Biochemist: The target is a DUF148 domain-containing protein from Salipaludibacillus: MSIWCALLLTVNILTPEVNAYSENTALYLFAEQDEESVEDLLQQESMKPHIDYYFELLISKHRPDLLEEWLEVERDREAIYKKIKAYSNDEYEKILKSISNEWYENHAKMHERLLAAVKERNNEKIKLSLGHLCSLKKTWNEEVKTIIKEL

The starting design is a nanobody, numbered sequentially rather than by an antibody scheme: QVQLQESGGGLVQAGGSLRLSCTTSGLQLGLYDLSWFRQAPGEEREFVGAIRATGGRTDYADSVKGRFTISRDNAKNTFYLQMNSLKTEDTAVYYCAAQLSPWFGFPKNLTYWGQGTQVTVSS

Co-folded model of the target and the binder:
Amino acid sequence: MSIWCALLLTVNILTPEVNAYSENTALYLFAEQDEESVEDLLQQESMKPHIDYYFELLISKHRPDLLEEWLEVERDREAIYKKIKAYSNDEYEKILKSISNEWYENHAKMHERLLAAVKERNNEKIKLSLGHLCSLKKTWNEEVKTIIKEL
Amino acid sequence: QVQLQESGGGLVQAGGSLRLSCTTSGLQLGLYDLSWFRQAPGEEREFVGAIRATGGRTDYADSVKGRFTISRDNAKNTFYLQMNSLKTEDTAVYYCAAQLSPWFGFPKNLTYWGQGTQVTVSS
Repeated sequence: MSIWCALLLTVNILTPEVNAYSENTALYLFAEQDEESVEDLLQQESMKPHIDYYFELLISKHRPDLLEEWLEVERDREAIYKKIKAYSNDEYEKILKSISNEWYENHAKMHERLLAAVKERNNEKIKLSLGHLCSLKKTWNEEVKTIIKEL
Repeated sequence: QVQLQESGGGLVQAGGSLRLSCTTSGLQLGLYDLSWFRQAPGEEREFVGAIRATGGRTDYADSVKGRFTISRDNAKNTFYLQMNSLKTEDTAVYYCAAQLSPWFGFPKNLTYWGQGTQVTVSS
């Protein structure tokens, strides 16, 4: 996939679609016999560096004041993910349930607002959406860190 | 402990309608892609339809498009399969399933299955 194709996909799929599977991809883990194409798997696995770099570029352009905080938030999130990957499913579910449905809904809504703002080329809405998104991601990290300490 | 339980199955005449429910406990339903599968005797389990955790997008197998509708009620920890214009070919055990949405980027995949409910469509 070319960088131009990846950037276009990232801009248009900053919502759930960026991390979402196709119909067959979403069902891969449900049915052992329903496999993603090798091409689909490679594209999804290779997309994370493109998506990460896209957000760094977007923040550098619209909210350079947030760049240091954004990188710290993402680094913290990756560290949390490495730690909880080894947890039992029960412990893992406790972490997932500890964060409110409201947070997850707001996170999805902010991604939708960012997508709409980018489509409109509305710089002020892009700036606001990036700020809200950074704050939401930071809040998630802090809440999960607290729960991890109690485990 | 996570549990998924189907209900609403039964016997219905061709052309009729039936609504299946999947009641969940032990998970935060809003984080999951939710799906229905079915399995007829002697056949492999096949995909019926799904609704994504975010955005509300639905996907359906071609054989049921326009006849079946999936919906979710996260507040009630329940999701549904509305089946209209039923055909004898729809006879199967129907299973609900929940898969932690990859959209959130969580490092661990989680998939849960219900026990199944029989749907029988008579001619």

How does it sit?

Structural biologist: Mostly against helices. Its CDR1 reaches target L96 and Y104, its CDR3 spreads over target Y81, Y92 and H111, and its Y32 and Y112 hydrogen-bond to target E93. All structures and binding changes here are model predictions, not observations. Each round makes replacements in the reference, the best design so far, and is compared with it.

Biochemist: Round one is Q99K, in CDR3, where the glutamine grazes target L27, L29 and F30. What happens?

Structural biologist: Computed binding goes down. The pose shifts and the lysine rests on target L29, probably a poor setting for a charge.

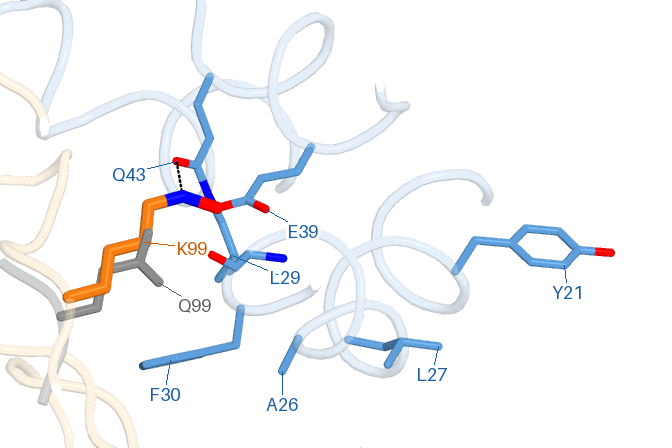
Q99K near target L27, L29 and F30, with the old side chain gray, the new one orange and target residues blue. Throughout, dashed lines are the polar contacts of just the one model drawn; only those that persist from model to model count as bonds in the text.

Biochemist: Next come Q28K and G30M in CDR1, with P107F in CDR3. Q28 meets target I99, N101 and Y104, G30 has no steady partner, and P107 lies against target Y81, I84, K85 and Y92.

Structural biologist: The modelled interaction gets stronger, making this the reference. K28 hydrogen-bonds to target N101 and lies along K97 and Y104, M30 covers target N101, and F107 reaches target W140. Added packing may outweigh two hydrogen bonds lost by binder K108, but no single replacement can be credited.

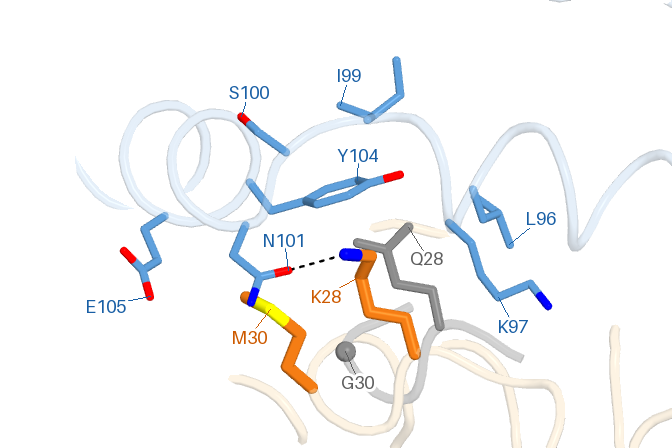
Q28K and G30M beside target K97, N101 and Y104.

Biochemist: What about L27F, L100F and G105S? Binder L27 brushes target E93 and K97, L100 contacts target L96, and G105 skims target Y92.

Structural biologist: It is predicted to bind far worse, with no reliable pose. All three add bulk, so crowding is plausible.

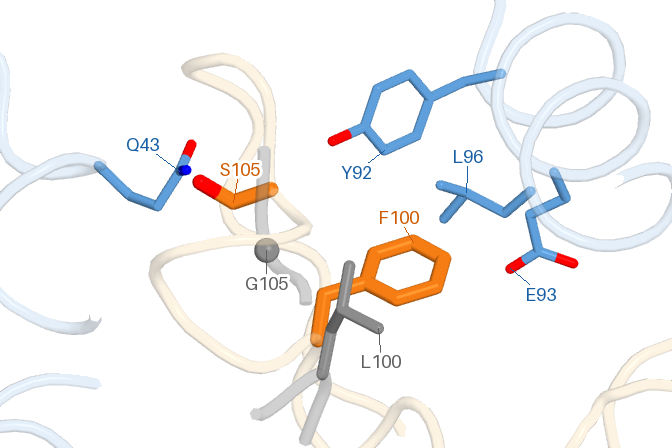
L100F and G105S near target Y92, E93 and L96.

Biochemist: Round four is R52K, in CDR2, where the arginine leans on target F30.

Structural biologist: Computed binding is essentially unchanged, and the reference stays. The lysine has no steady partner, suggesting that contact contributes little.

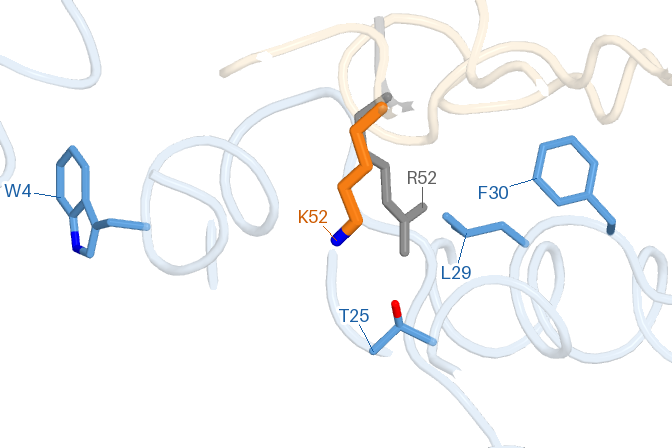
R52K near target L29 and F30.

Biochemist: And L31G, Y32F and L100P? Both leucines touch target L96, L31 also meets target Y104, and Y32 bonds to target E93.

Structural biologist: Together they are expected to hurt. G31 hardly reaches target Y104, F32 settles on target L96, and P100 meets target Y92. Losing a leucine's packing and the tyrosine's hydroxyl could both matter, and binder K28 also loses contacts.

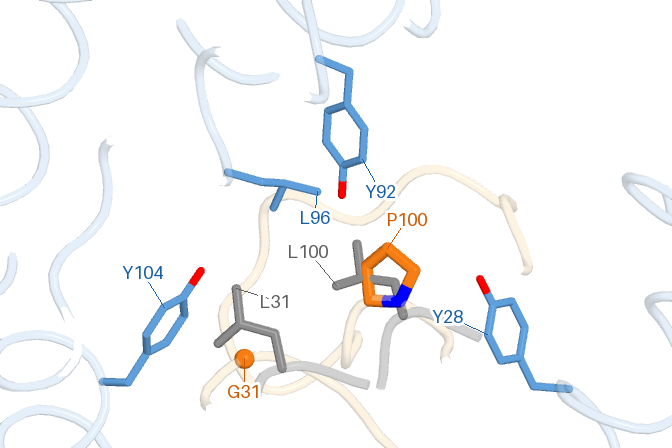
L100P and L31G near target Y92, L96 and Y104.

Biochemist: Round six is F106I, in CDR3. In the reference, that ring sits against target I13 and W140.

Structural biologist: The modelled interaction stays about level, so the reference stands. The isoleucine only grazes target Q44, while binder Q99 gains packing on target L29. The ring seems dispensable.

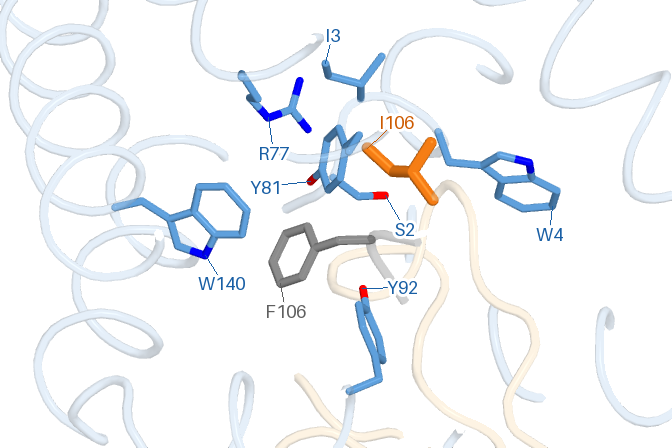
F106I with target Y81, Y92 and W140.

Biochemist: What does Y32G do, at the tyrosine bonded to target E93?

Structural biologist: Computed binding goes down sharply. Glycine makes no steady contact, binder K28 loses target Y104, and binder L31 loses target L96. The tyrosine probably braces CDR1 as well as supplying a hydrogen bond.

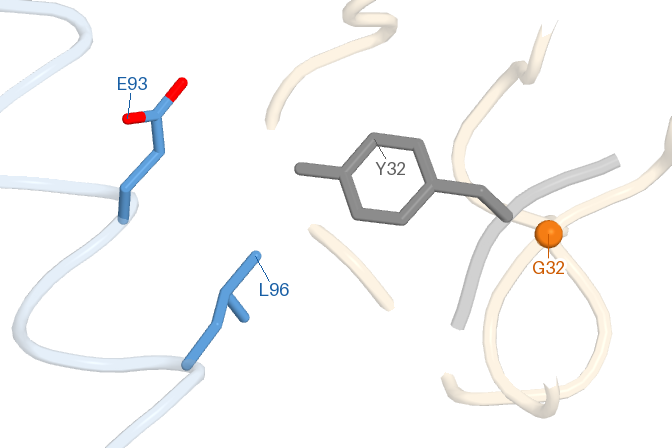
Y32G beside target E93 and L96.

Biochemist: Round eight combines W103F, F104W and F106I in CDR3. The old residues touch target H111, Y104, and I13 with W140, respectively.

Structural biologist: This is expected to be a stronger binder and becomes the reference. F103 fits against target H107, A108 and H111, W104 keeps target Y104, and I106 finds target Y92. Since F106I alone makes little difference, the exchanged rings may fit better, though the three could act together.

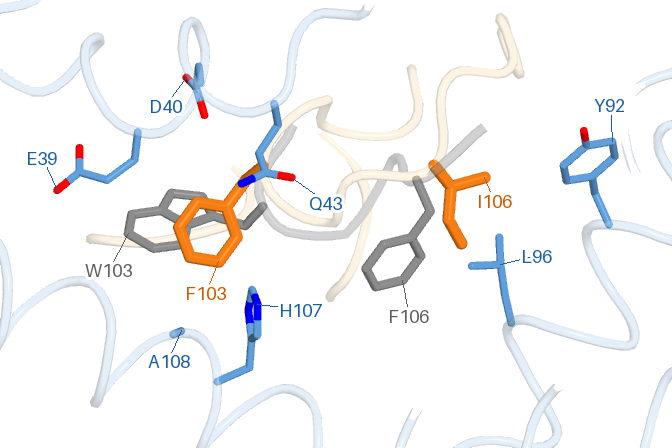
F106I and W103F near target Y92, H107 and A108.

Biochemist: Then P102K, K108I and T111A, also in CDR3? P102 touches target Q44, K108 bonds to the target's Y87 backbone and lies on its Y92, and T111 has no steady partner.

Structural biologist: That variant is predicted to bind worse. K102 meets target Q43, I108 contacts target I84 and Y92, and A111 brushes target L27. New backbone hydrogen bonds form elsewhere, but perhaps cannot offset those that binder residues 28 and 108 lose.

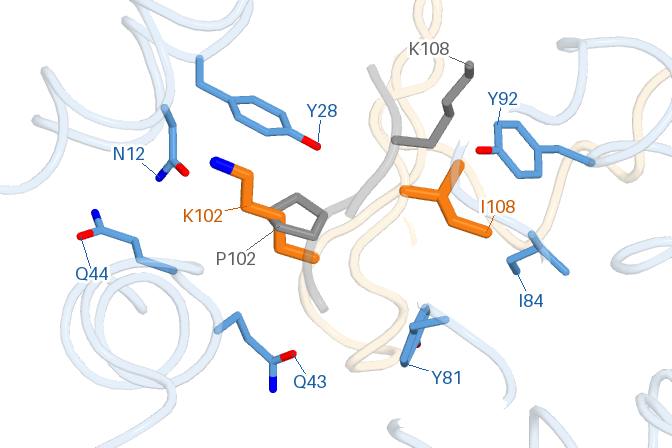
P102K and K108I near target Q43, I84 and Y92.

Biochemist: Round ten brings L27H, L31M and A50F. Binder L27 grazes target E93, L31 sits on target L96 and Y104, and A50, in CDR2, touches target F30.

Structural biologist: The modelled interaction gets much weaker, and no dependable pose emerges. Disturbed packing at binder position 31 or crowding at 50 is possible, but neither is isolated.

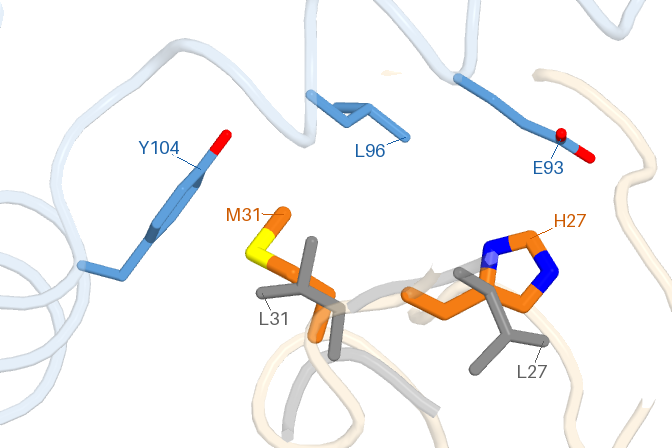
L31M and L27H near target E93, L96 and Y104.

Biochemist: How about G26T, L31Y and G105D? G26 skims target E93 and K97, L31 is as before, and G105's backbone bonds to target Y81.

Structural biologist: They are expected to hurt badly, leaving the pose uncertain. The glycines may allow turns that other residues resist, or tyrosine may be too large.

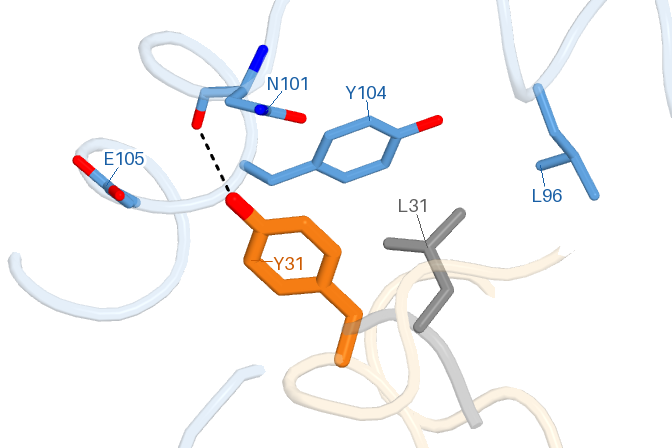
L31Y beside target L96 and Y104.

Biochemist: Round twelve is K28R, G55A and S101N. K28 hydrogen-bonds to target N101 and the I99 backbone, and lies along K97 and Y104. The other two have no steady partners.

Structural biologist: Computed binding goes down. R28 keeps those contacts and adds a bond to the target's K97 backbone, while A55 and N101 on the binder remain unengaged. The cost may lie in CDR3, where F103 loses target A108 and I106 loses target Y92.

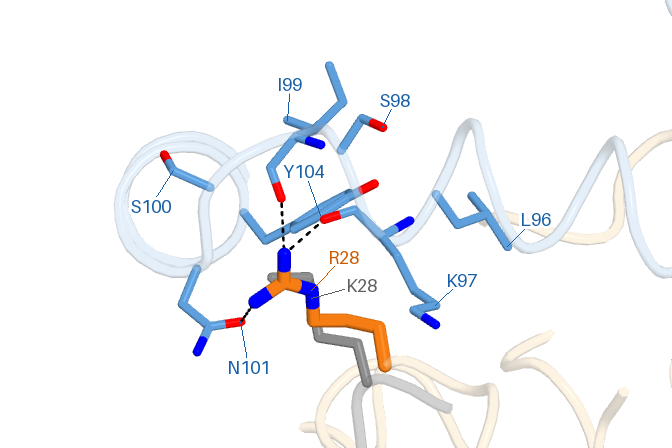
K28R beside target K97, I99, N101 and Y104.

Biochemist: Next, F107P restores the starting proline. The phenylalanine currently rests on target Q44 and E45.

Structural biologist: It is predicted to bind better and is carried forward as the reference. Proline sits on target Y81 and may stiffen CDR3, whereas the phenyl ring faces polar neighbours. This hints that round two's gain comes from CDR1, although the loop has since changed.

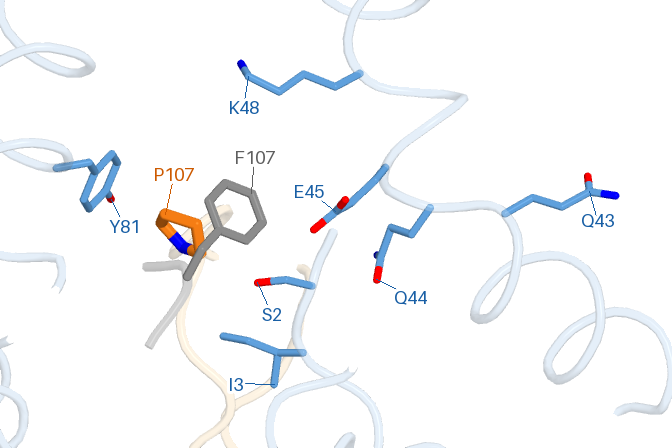
F107P near target Q44, E45 and Y81.

Biochemist: And Y32D, D59N and L100F? Y32 bonds to target E93, D59 in CDR2 has no steady partner, and L100 contacts target L96.

Structural biologist: This is expected to be a far weaker binder, with no trustworthy pose. Aspartate could repel target E93, and L100F also appears in round three's steep predicted decline.

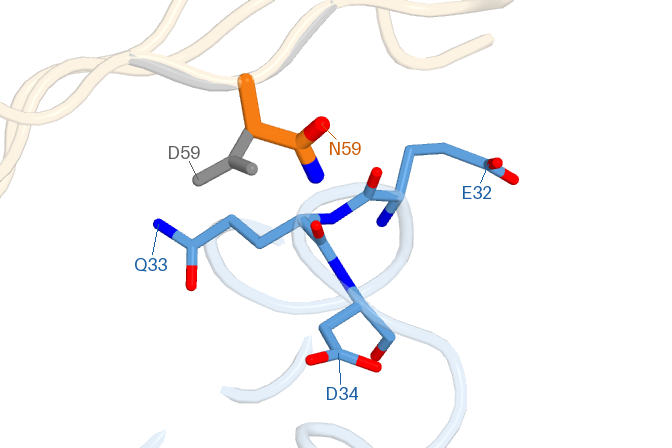
D59N near target E32, Q33 and D34, with the variant laid onto the earlier design's pose.

Biochemist: Round fifteen is S35K, R57K and L110I. S35 now lacks steady contact, R57 forms a salt bridge with target D34, and L110 touches target N89 and Y92.

Structural biologist: The modelled interaction gets weaker. K35 reaches target F30 and I110 keeps the same partners, but K57 loses the salt bridge. That is a likely cause, as arginine reaches farther than lysine.

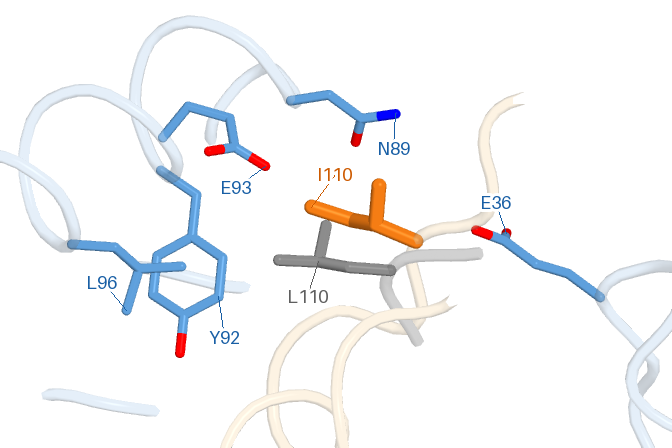
L110I beside target N89 and Y92.

Biochemist: What about L31F alone, at the leucine against target L96 and Y104?

Structural biologist: Computed binding goes down steeply, and no convincing pose is found. The site apparently needs leucine's shape, not just a hydrophobic group.

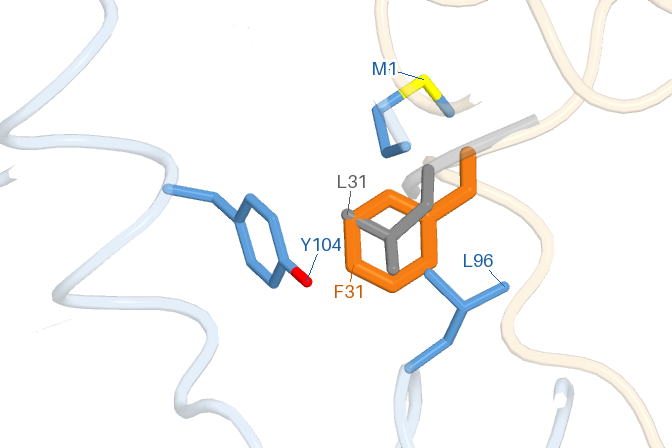
L31F beside target L96 and Y104.

Biochemist: Round seventeen is D33N, A53Q and N109P. D33 lies on target F30, A53 has no steady partner, and N109 brushes target N24.

Structural biologist: It is predicted to bind much worse. N33 still touches target F30, Q53 and P109 make no steady contacts, and binder K28 and K108 even gain some. The contacts don't explain the drop.

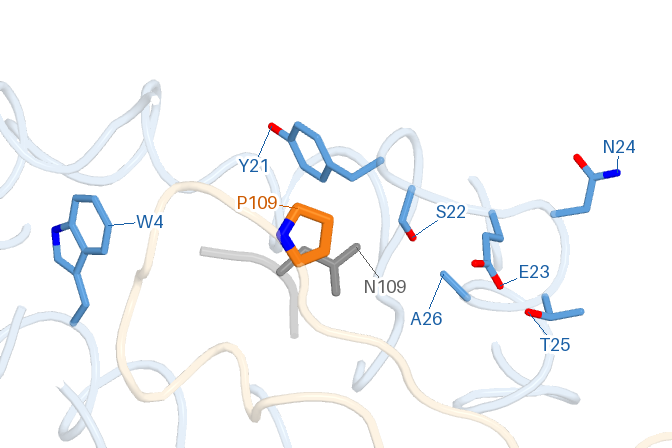
N109P near target E23, N24 and T25.

Biochemist: Which design is best overall?

Structural biologist: The reference from round thirteen, carrying Q28K, G30M, W103F, F104W and F106I. It is expected to be a far stronger binder than the start, and its interface is confidently modelled: QVQLQESGGGLVQAGGSLRLSCTTSGLKLMLYDLSWFRQAPGEEREFVGAIRATGGRTDYADSVKGRFTISRDNAKNTFYLQMNSLKTEDTAVYYCAAQLSPFWGIPKNLTYWGQGTQVTVSS

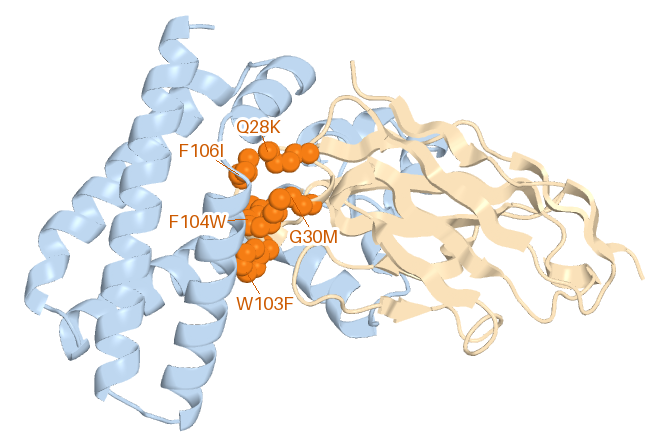
The final complex, with the target pale blue, the binder pale orange and side chains that differ from the start as orange spheres.

Biochemist: So what does this target want?

Structural biologist: The predictions favor close hydrophobic packing on target Y92, L96 and Y104, bordered by hydrogen bonds. The clearest evidence is for leucine at binder position 31, tyrosine at 32 bonding to target E93, and proline at 107 against target Y81.

With support only from combined replacements, they favor binder K28 and M30 around target N101, L100 on target L96, F103 by the target's histidines and W104 on target Y104. The same holds for binder K108 bonding to the target's Y87 backbone and R57 pairing with target D34. Binder positions 52 and 106 tolerate the conservative replacements tried.

They argue against an aromatic ring at binder position 31, removing the tyrosine at 32 and placing lysine at 99, and less certainly against enlarging L100 or G105. Extra contacts alone do not ensure better predicted binding, since the pose often shifts and gives up others.